The target is a large polyvalent protein associated domain-containing protein from Flavonifractor.

Target sequence: MTRLFYEKMLTDRFPNLQWVRVCTSAPYTVTVYACDANLDLDESTISQIQRFLSEMGMASCIHKVKHYFELQNDEVFPIGQIPDRVKSVALKGAVSYTGIQAALNAAFPPIDPERIEVDKSVVTFHLRKEEYWTPYQRRFAELMLTEILPVGSTAKVDTGVSTS

Starting minibinder sequence: SREKVRKVLRILAYFFIKKGLSALYEIAKDLEDNDASQDRVLRILKIILKKIESGSLPPKYQDKDVISILRVAIEELS

Predicted structure:
């Protein structure tokens, strides 16, 4: 299940939540930041969200629930616009580690890595040697590739370029 | 009026991101992107200001410039 799928699942189950942000806050750790239209999040709602995620979320992940205003205390940066193709892939069913290649091909057709390496919670996309990416393009690609991974995981892009 | 609301939200979003207030930035962008009514925007801004002035939010929100721009925005939309 991706970050966007978690947010949809939460807003469907808890329609009174006005702002919801799901974040991979550590390896296999998922933090939900939420509040209602009055910018409140009471203890009863926190307990209900925690119970829901324990039943319906990824069993491999630890789930935390915090008030939406704690985003900056945890240094969660804003996410820019996510391309529709990426959203479409991210919102389809449960995305698994075995499904990463299919998700990549659907969301990022131009990206054809030489190898995809899964090491615990880190998924590294090893690009072909002849590709040059600016640090900005690399970071943006990592952020967008993370959107098609299960929550609790992060994407890295490796160009394969070595300095001599 | 809708144009005025959008301009105010855009200014607030820019200010909040410069101050590192990611939650307020996201709220301002959400209200702008969904073309929120003047009444809804006013209500949300007043709630935010009240929470800041009561001291119920983290210390990073206890910024005189944040309070000032919120008061100006509320006055503009009133």
């Amino acid at each position: 299940m991706t970050r966007l799928f978690y947010e949809k699942m939460l807003t469907d189950r808890f329609p009174n939540l006005q702002w919801v942000r799901v974040c991979t806050s550590a390896p296999y750790t998922v933090t939900v930041y939420a509040c209602d239209a009055n910018l409140d999040l009471d203890e009863s709602t926190i307990s209900q969200i925690q119970r829901f995620l324990s039943e319906m979320g990824m069993a491999s992940c630890i789930h935390k629930v915090k008030h939406y205003f704690e985003l900056q205390n945890d240094e969660v940066f804003p996410i820019g616009q996510i391309p529709d193709r990426v959203k479409s892939v991210a919102l389809k069913g449960a995305v698994s580690y075995t499904g990463i290649q299919a998700a990549l091909n659907a969301a990022f057709p131009p990206i054809d890595p030489e190898r995809i390496e899964v090491d615990k919670s880190v998924v590294t996309f090893h690009l072909r040697k002849e590709e040059y990416w600016t640090p900005y393009q690399r970071r943006f690609a990592e952020l967008m590739l993370t959107e098609i991974l299960p929550v609790g995981s992060t994407a890295k892009v490796d160009t394969g370029v070595s300095t001599s | 009026s809708r144009e005025k609301v959008r301009k105010v939200l855009r200014i607030l979003a820019y200010f909040f991101i410069k101050k590192g207030l990611s939650a307020l930035y996201e709220i301002a962008k959400d209200l702008e992107d969904n073309d929120a009514s003047q009444d809804r925007v006013l209500r949300i801004l007043k709630i935010i200001l009240k929470k800041i002035e009561s001291g119920s939010l983290p210390p990073k929100y206890q910024d005189k410039d944040v309070i000032s721009i919120l008061r100006v925005a509320i006055e503009e939309l009133s």

All structures and changes in binding described here were predicted, and none was measured.

## Mutant 1: A23S+R40K

In the binder's second helix, Ala23 sat against target Tyr68, Phe69 and Leu71, while Arg40 in its third grazed target Gln18. Predicted binding was essentially unchanged, and the starting design remained the incumbent. Ser23 hydrogen-bonded to target Gln72 and the Tyr68 backbone but left Leu71, perhaps an even trade. Lys40 stayed peripheral.

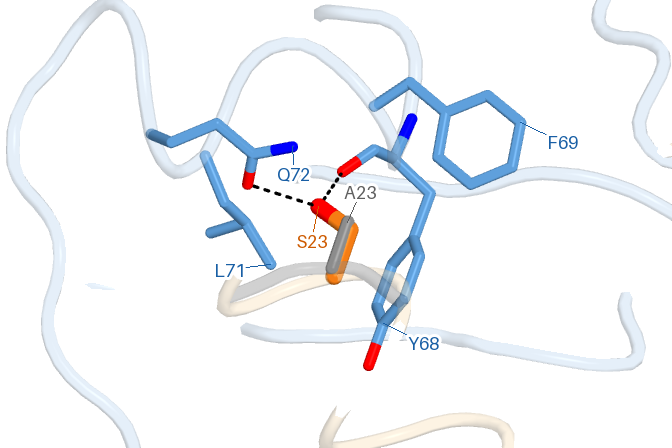
A23S beside target Tyr68, Phe69, Leu71 and Gln72, with the old side chain gray, the new one orange and target residues blue. The close-ups each come from a single predicted structure, whose polar contacts are dashed; the description keeps to bonds found in a majority of the models.

## Mutant 2: A23K+K51Y

Binder Ala23 was replaced again, along with third-helix Lys51, which lay on target Leu39 and formed a salt bridge with Asp40. The mutant was expected to be a much weaker binder. It could not be placed reliably on the target. Lysine may have crowded alanine's niche, and tyrosine could not supply the salt bridge.

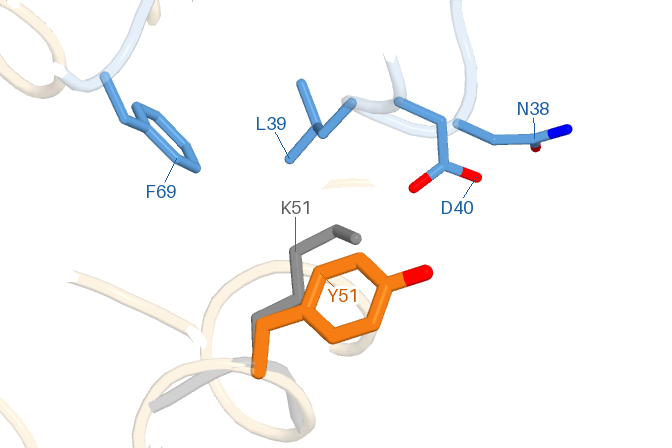
K51Y, laid onto the earlier design's pose, near target Asn38, Leu39, Asp40 and Phe69.

## Mutant 3: Y25W+D30N

On the binder's second helix, Tyr25 touched target Pro78, and Asp30 hydrogen-bonded to target Trp19. The pair was predicted to impair binding. Trp25 still met Pro78, but Asn30 rested on Trp19 without the hydrogen bond, and binder Leu31 replaced Ile44 against that ring. A neutral amide may be a poorer partner than a carboxylate for the indole NH.

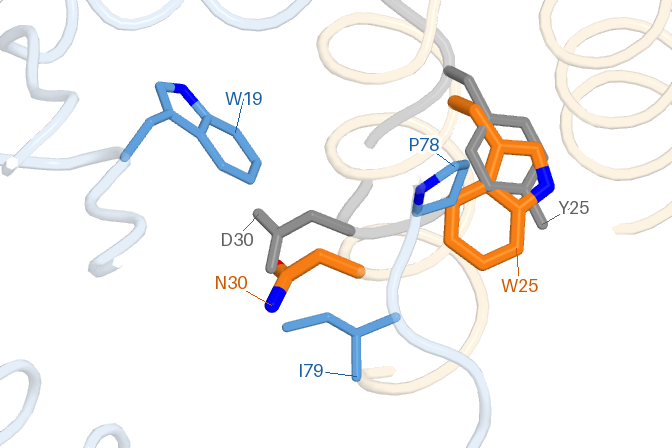
D30N and Y25W with target Trp19, Pro78 and Ile79.

## Mutant 4: S22W+A23P

Binder Ser22, at the start of the second helix, hydrogen-bonded to the target's Val76 backbone and touched Pro78, while Ala23 lay against target Tyr68, Phe69 and Leu71. This mutant was expected to be a stronger binder and became the incumbent. Trp22 covered target Phe77 and Pro78, its backbone bonding to Gln72. Pro23 kept alanine's partners and added Gln72. Proline suits a helix's first turn, and extra nonpolar burial may have outweighed the loss of binder Ile17 and Tyr25 from Pro78.

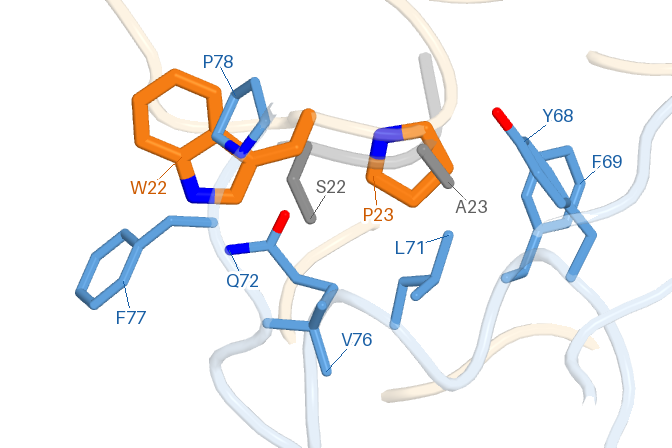
S22W and A23P among target Tyr68, Phe69, Leu71, Gln72, Val76, Phe77 and Pro78.

## Mutant 5: W22V+L57W

Binder Trp22 covered target Phe77 and Pro78, and Leu57, in a binder loop, touched target Phe69. Weaker binding was predicted, so neither substitution was kept. Val22 retained Pro78 and the backbone bond to target Gln72 but lost Phe77. Trp57 reached target Leu39 as well as Phe69, though its bulk may have fitted poorly.

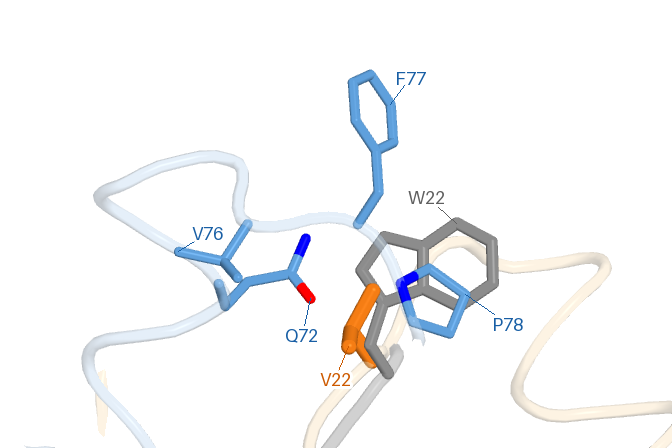
W22V near target Gln72, Val76, Phe77 and Pro78.

## Mutant 6: I48A+K60A

The binder's third-helix Ile48 rested on target Leu39, and its loop residue Lys60 on target Gln72. Shortening both left predicted binding about level, and the incumbent stood. The alanines hardly reached those partners, suggesting that neither original contact contributed much.

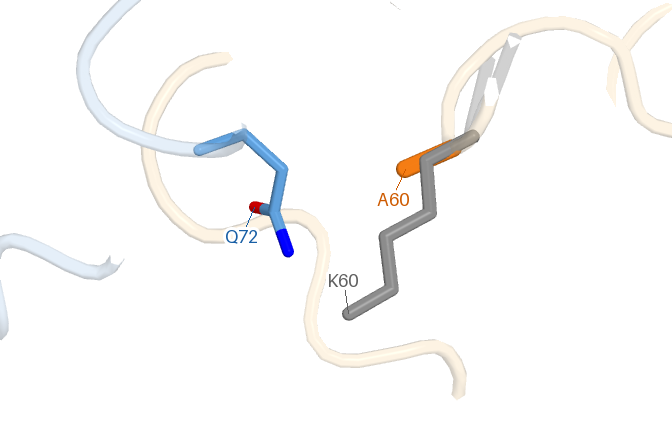
K60A beside target Gln72.

## Mutant 7: I27W+Y61W

Binder Ile27, in the second helix, nestled among target Trp19, Tyr68 and Phe69. Tyr61, in a binder loop, lay against target Phe69 and Gln72 and hydrogen-bonded to the Phe69 backbone. The substitutions were predicted to impair binding severely. No dependable complex emerged, possibly because the indole rings overfilled the space around Phe69.

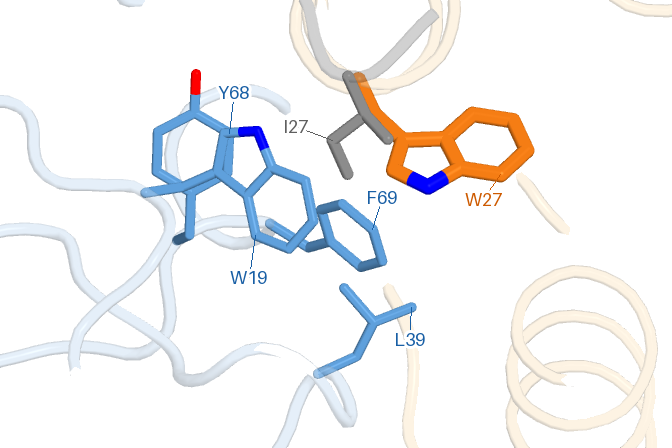
I27W with target Trp19, Leu39, Tyr68 and Phe69.

## Mutant 8: W22D+I27W

Binder Trp22 lay over target Phe77 and Pro78, and Ile27 occupied the target's aromatic cluster. A far weaker binder was expected. The binding mode was again uncertain. The recurrence of I27W cast suspicion on bulk there, although aspartate also put a charge beside a nonpolar patch.

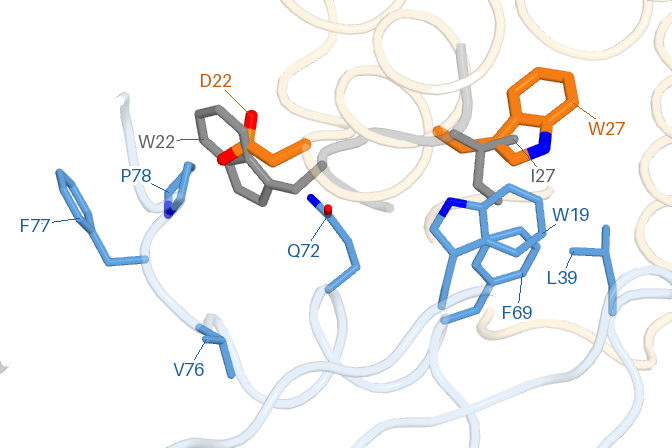
W22D and I27W with target Trp19, Leu39, Phe69, Gln72, Val76, Phe77 and Pro78.

## Mutant 9: E26I+R40K

In the incumbent, the binder's second-helix Glu26 only skimmed target Tyr68 and Pro78, and Arg40 brushed target Gln18, Trp19 and Ala37. The prediction showed no real change in binding, and the pair was dropped. Both replacements stayed marginal, which probably explained the indifference, although binder Asp30 lost its packing against Trp19.

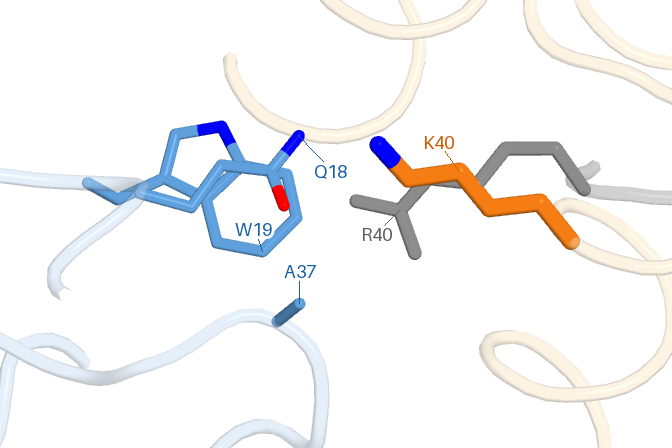
R40K near target Gln18, Trp19 and Ala37.

## Mutant 10: P23R+I27V

Binder Pro23 fitted against target Tyr68, Phe69, Leu71 and Gln72, and Ile27 shared Tyr68 and Phe69 while also touching Trp19. These substitutions were predicted to weaken binding sharply. The model found no convincing arrangement. Arginine, like lysine earlier, was probably too long for position 23, and valine may have underfilled its site.

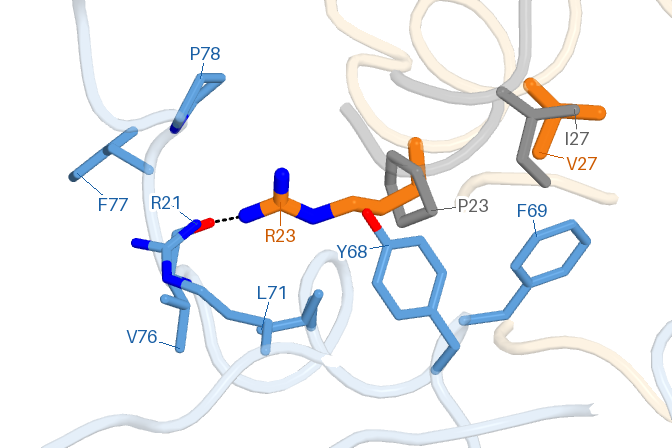
P23R and I27V with target Arg21, Tyr68, Phe69, Leu71, Val76, Phe77 and Pro78.

## Mutant 11: E26N+I44K

Binder Glu26 lightly touched target Tyr68 and Pro78, and third-helix Ile44 lay at the edge of target Trp19, Ala37 and Leu39. The mutant was expected to bind far more weakly. It had no trustworthy docked position. Such light contacts did not explain the drop, though a charge beside that nonpolar surface or asparagine's low helix propensity could have contributed.

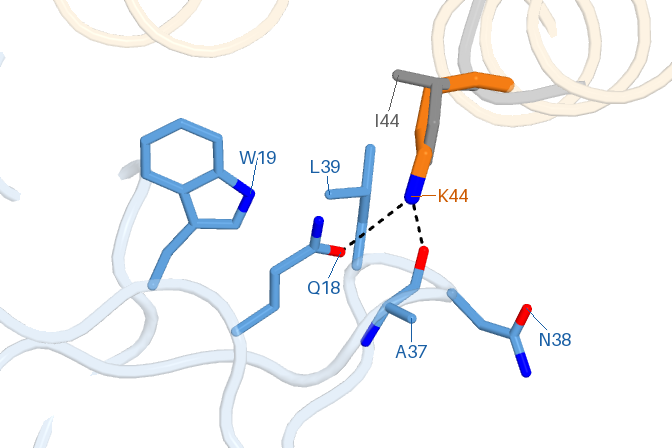
I44K near target Gln18, Trp19, Ala37, Asn38 and Leu39.

## Mutant 12: K60Q+Y61L

In the binder's loop, Lys60 touched target Gln72, while Tyr61 met Phe69 and Gln72 and bonded to the Phe69 backbone. The pair was predicted to improve binding and joined Trp22 and Pro23 in the incumbent. Gln60 stayed on Gln72, and Leu61 kept only its packing on Phe69. Binder Pro58 now reached both target residues, so the loop may have settled more closely, and the tyrosine's hydrogen bond appeared dispensable.

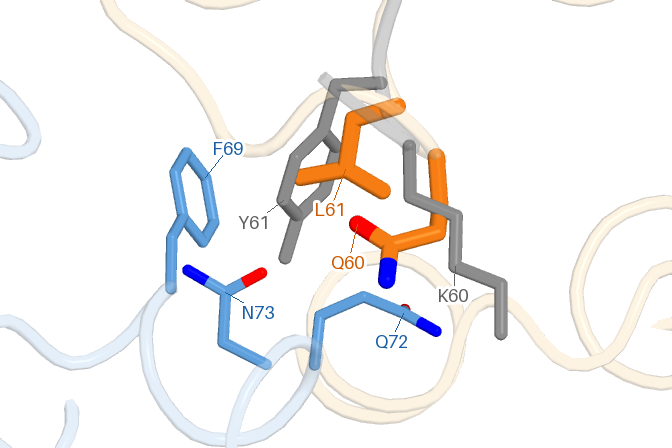
Y61L and K60Q beside target Phe69, Gln72 and Asn73.

## Mutant 13: L21F+I27M

Binder Leu21, in the loop before the second helix, grazed target Gln72, and Ile27 sat among target Trp19, Tyr68 and Phe69. Expected binding hardly moved, and the incumbent was retained. Phe21 remained peripheral, while Met27 kept isoleucine's partners, probably because it is flexible and similar in size. New packing by binder Trp22 and Leu31 may have offset lost hydrogen bonds from Asp30 and Arg43.

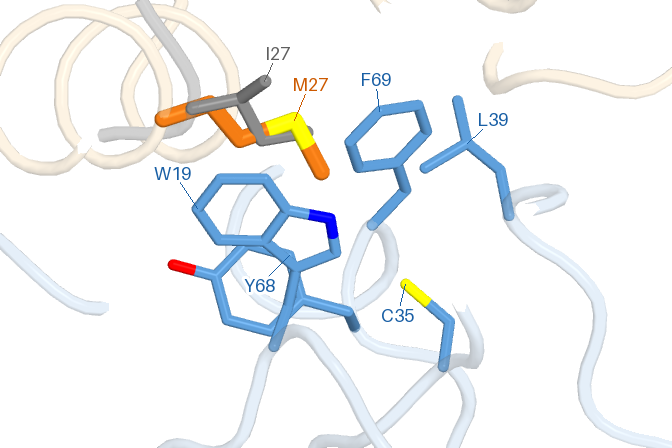
I27M with target Trp19, Cys35, Leu39, Tyr68 and Phe69.

## Mutant 14: I27F+R40S

Binder Ile27 filled the same aromatic site, and Arg40 now hydrogen-bonded to target Gln18. This mutant was expected to be a much weaker binder. Phe27 kept the aromatic partners and added target Leu39, but Ser40 made no lasting contact, and binder Asp30 and Pro58 lost packing on target Trp19 and Gln72, respectively. The rigid ring may have displaced its neighbors.

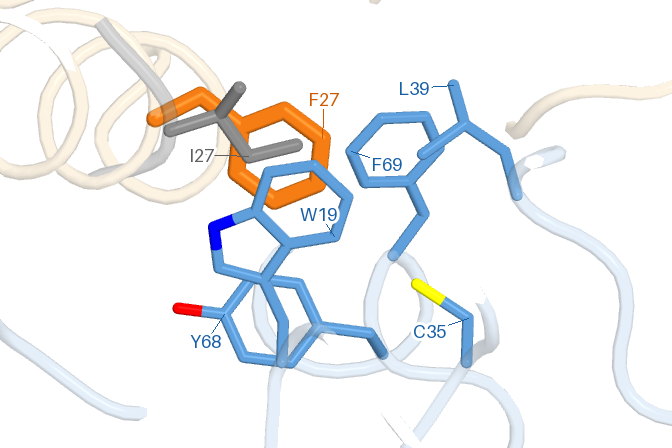
I27F with target Trp19, Cys35, Leu39, Tyr68 and Phe69.

## Mutant 15: P23F+L24I

Binder Pro23 contacted target Tyr68, Phe69, Leu71 and Gln72, and the adjacent Leu24 leaned on Phe69. A large loss of binding was predicted. Phe23 gave up Tyr68, binder Ile24 and Ile27 came away from Phe69, and the binder's loop lost contacts too. The larger residue at 23 may have propped the helix off the surface.

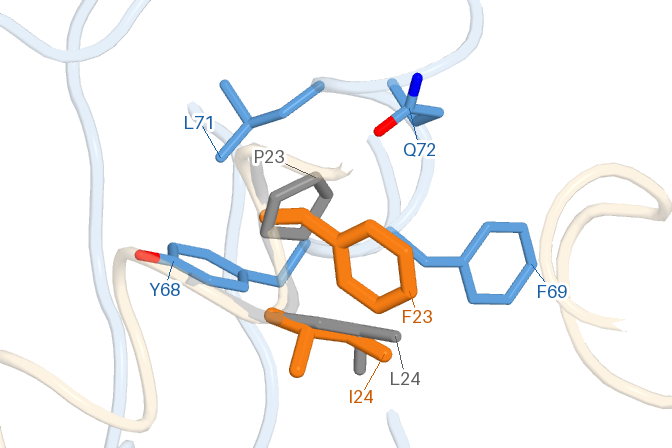
P23F and L24I against target Tyr68, Phe69, Leu71 and Gln72.

## Mutant 16: L31F+R40Q

The binder's second-helix Leu31 just reached target Trp19, and Arg40 bonded to target Gln18. Predicted binding was comparable to the incumbent's, and neither change was kept. Phe31 settled on Trp19 as binder Asp30 lost its packing there, and Gln40 left Gln18. The arginine's bond thus seemed expendable, pointing toward I27F as the likelier problem in mutant 14.

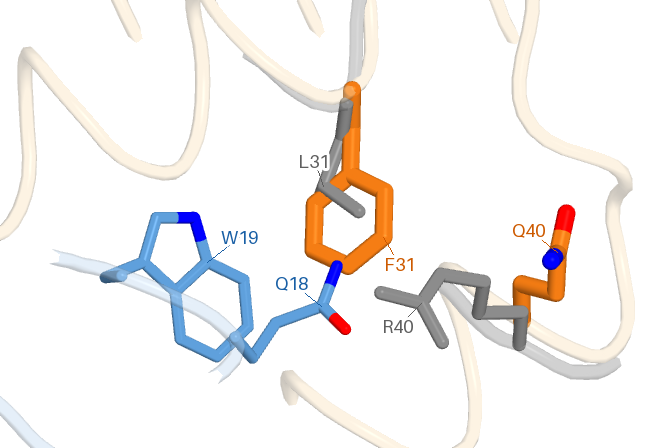
L31F and R40Q near target Gln18 and Trp19.

## Mutant 17: W22V+L61F

Binder Trp22 covered target Phe77 and Pro78, and Leu61 touched target Phe69. The substitutions were predicted to improve binding and were carried forward. Val22 lost Phe77 but kept Pro78 and its backbone bond to target Gln72, while Phe61 spanned Phe69 and Gln72. Binder Glu26 regained its salt bridge with target Arg21 and its bond to the Ile79 backbone, and Gln60 bonded to target Asn73. These gains may account for the result. Since W22V also appeared in mutant 5, its effect probably depended on the accompanying substitutions.

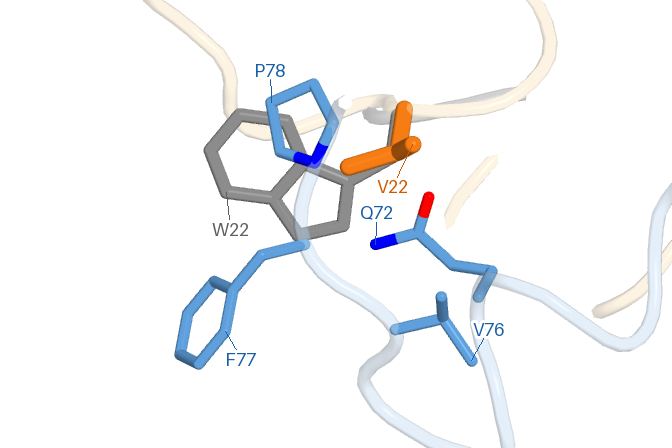
W22V near target Gln72, Val76, Phe77 and Pro78.

## The resulting design

Mutant 17 was the best design overall. It differed from the start by S22V+A23P+K60Q+Y61F and was expected to be a far stronger binder, with a confidently modelled interface.

Final sequence: SREKVRKVLRILAYFFIKKGLVPLYEIAKDLEDNDASQDRVLRILKIILKKIESGSLPPQFQDKDVISILRVAIEELS

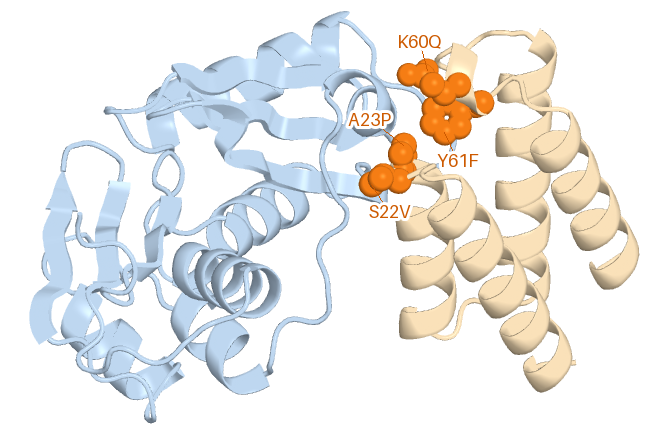
The final complex, with the target pale blue, the binder pale orange and side chains that differ from the start as orange spheres.

The predictions favored close nonpolar packing around target Trp19, Tyr68 and Phe69. Binder position 23 suited a compact residue, with proline in the best design, and position 27 a medium aliphatic one, isoleucine or methionine. Binder Leu24, Leu57, Pro58 and Phe61 enclosed Phe69, with leucine also serving at 61. Valine or tryptophan at binder 22 covered target Pro78 while the backbone engaged Gln72.

Around this core, the favored design paired binder Asp30 with target Trp19, Lys51 with target Asp40, Glu26 with target Arg21, and Gln60 with target Asn73. Binder positions 21, 40, 48 and 60 appeared tolerant of change.

The predictions argued against lysine, arginine or phenylalanine at binder 23 and aromatic rings at 27, and more tentatively against tryptophan at 57 or 61, a charge at 22 or 44, and replacing Asp30 or Lys51. Because substitutions always came in pairs, these individual preferences remain inferences.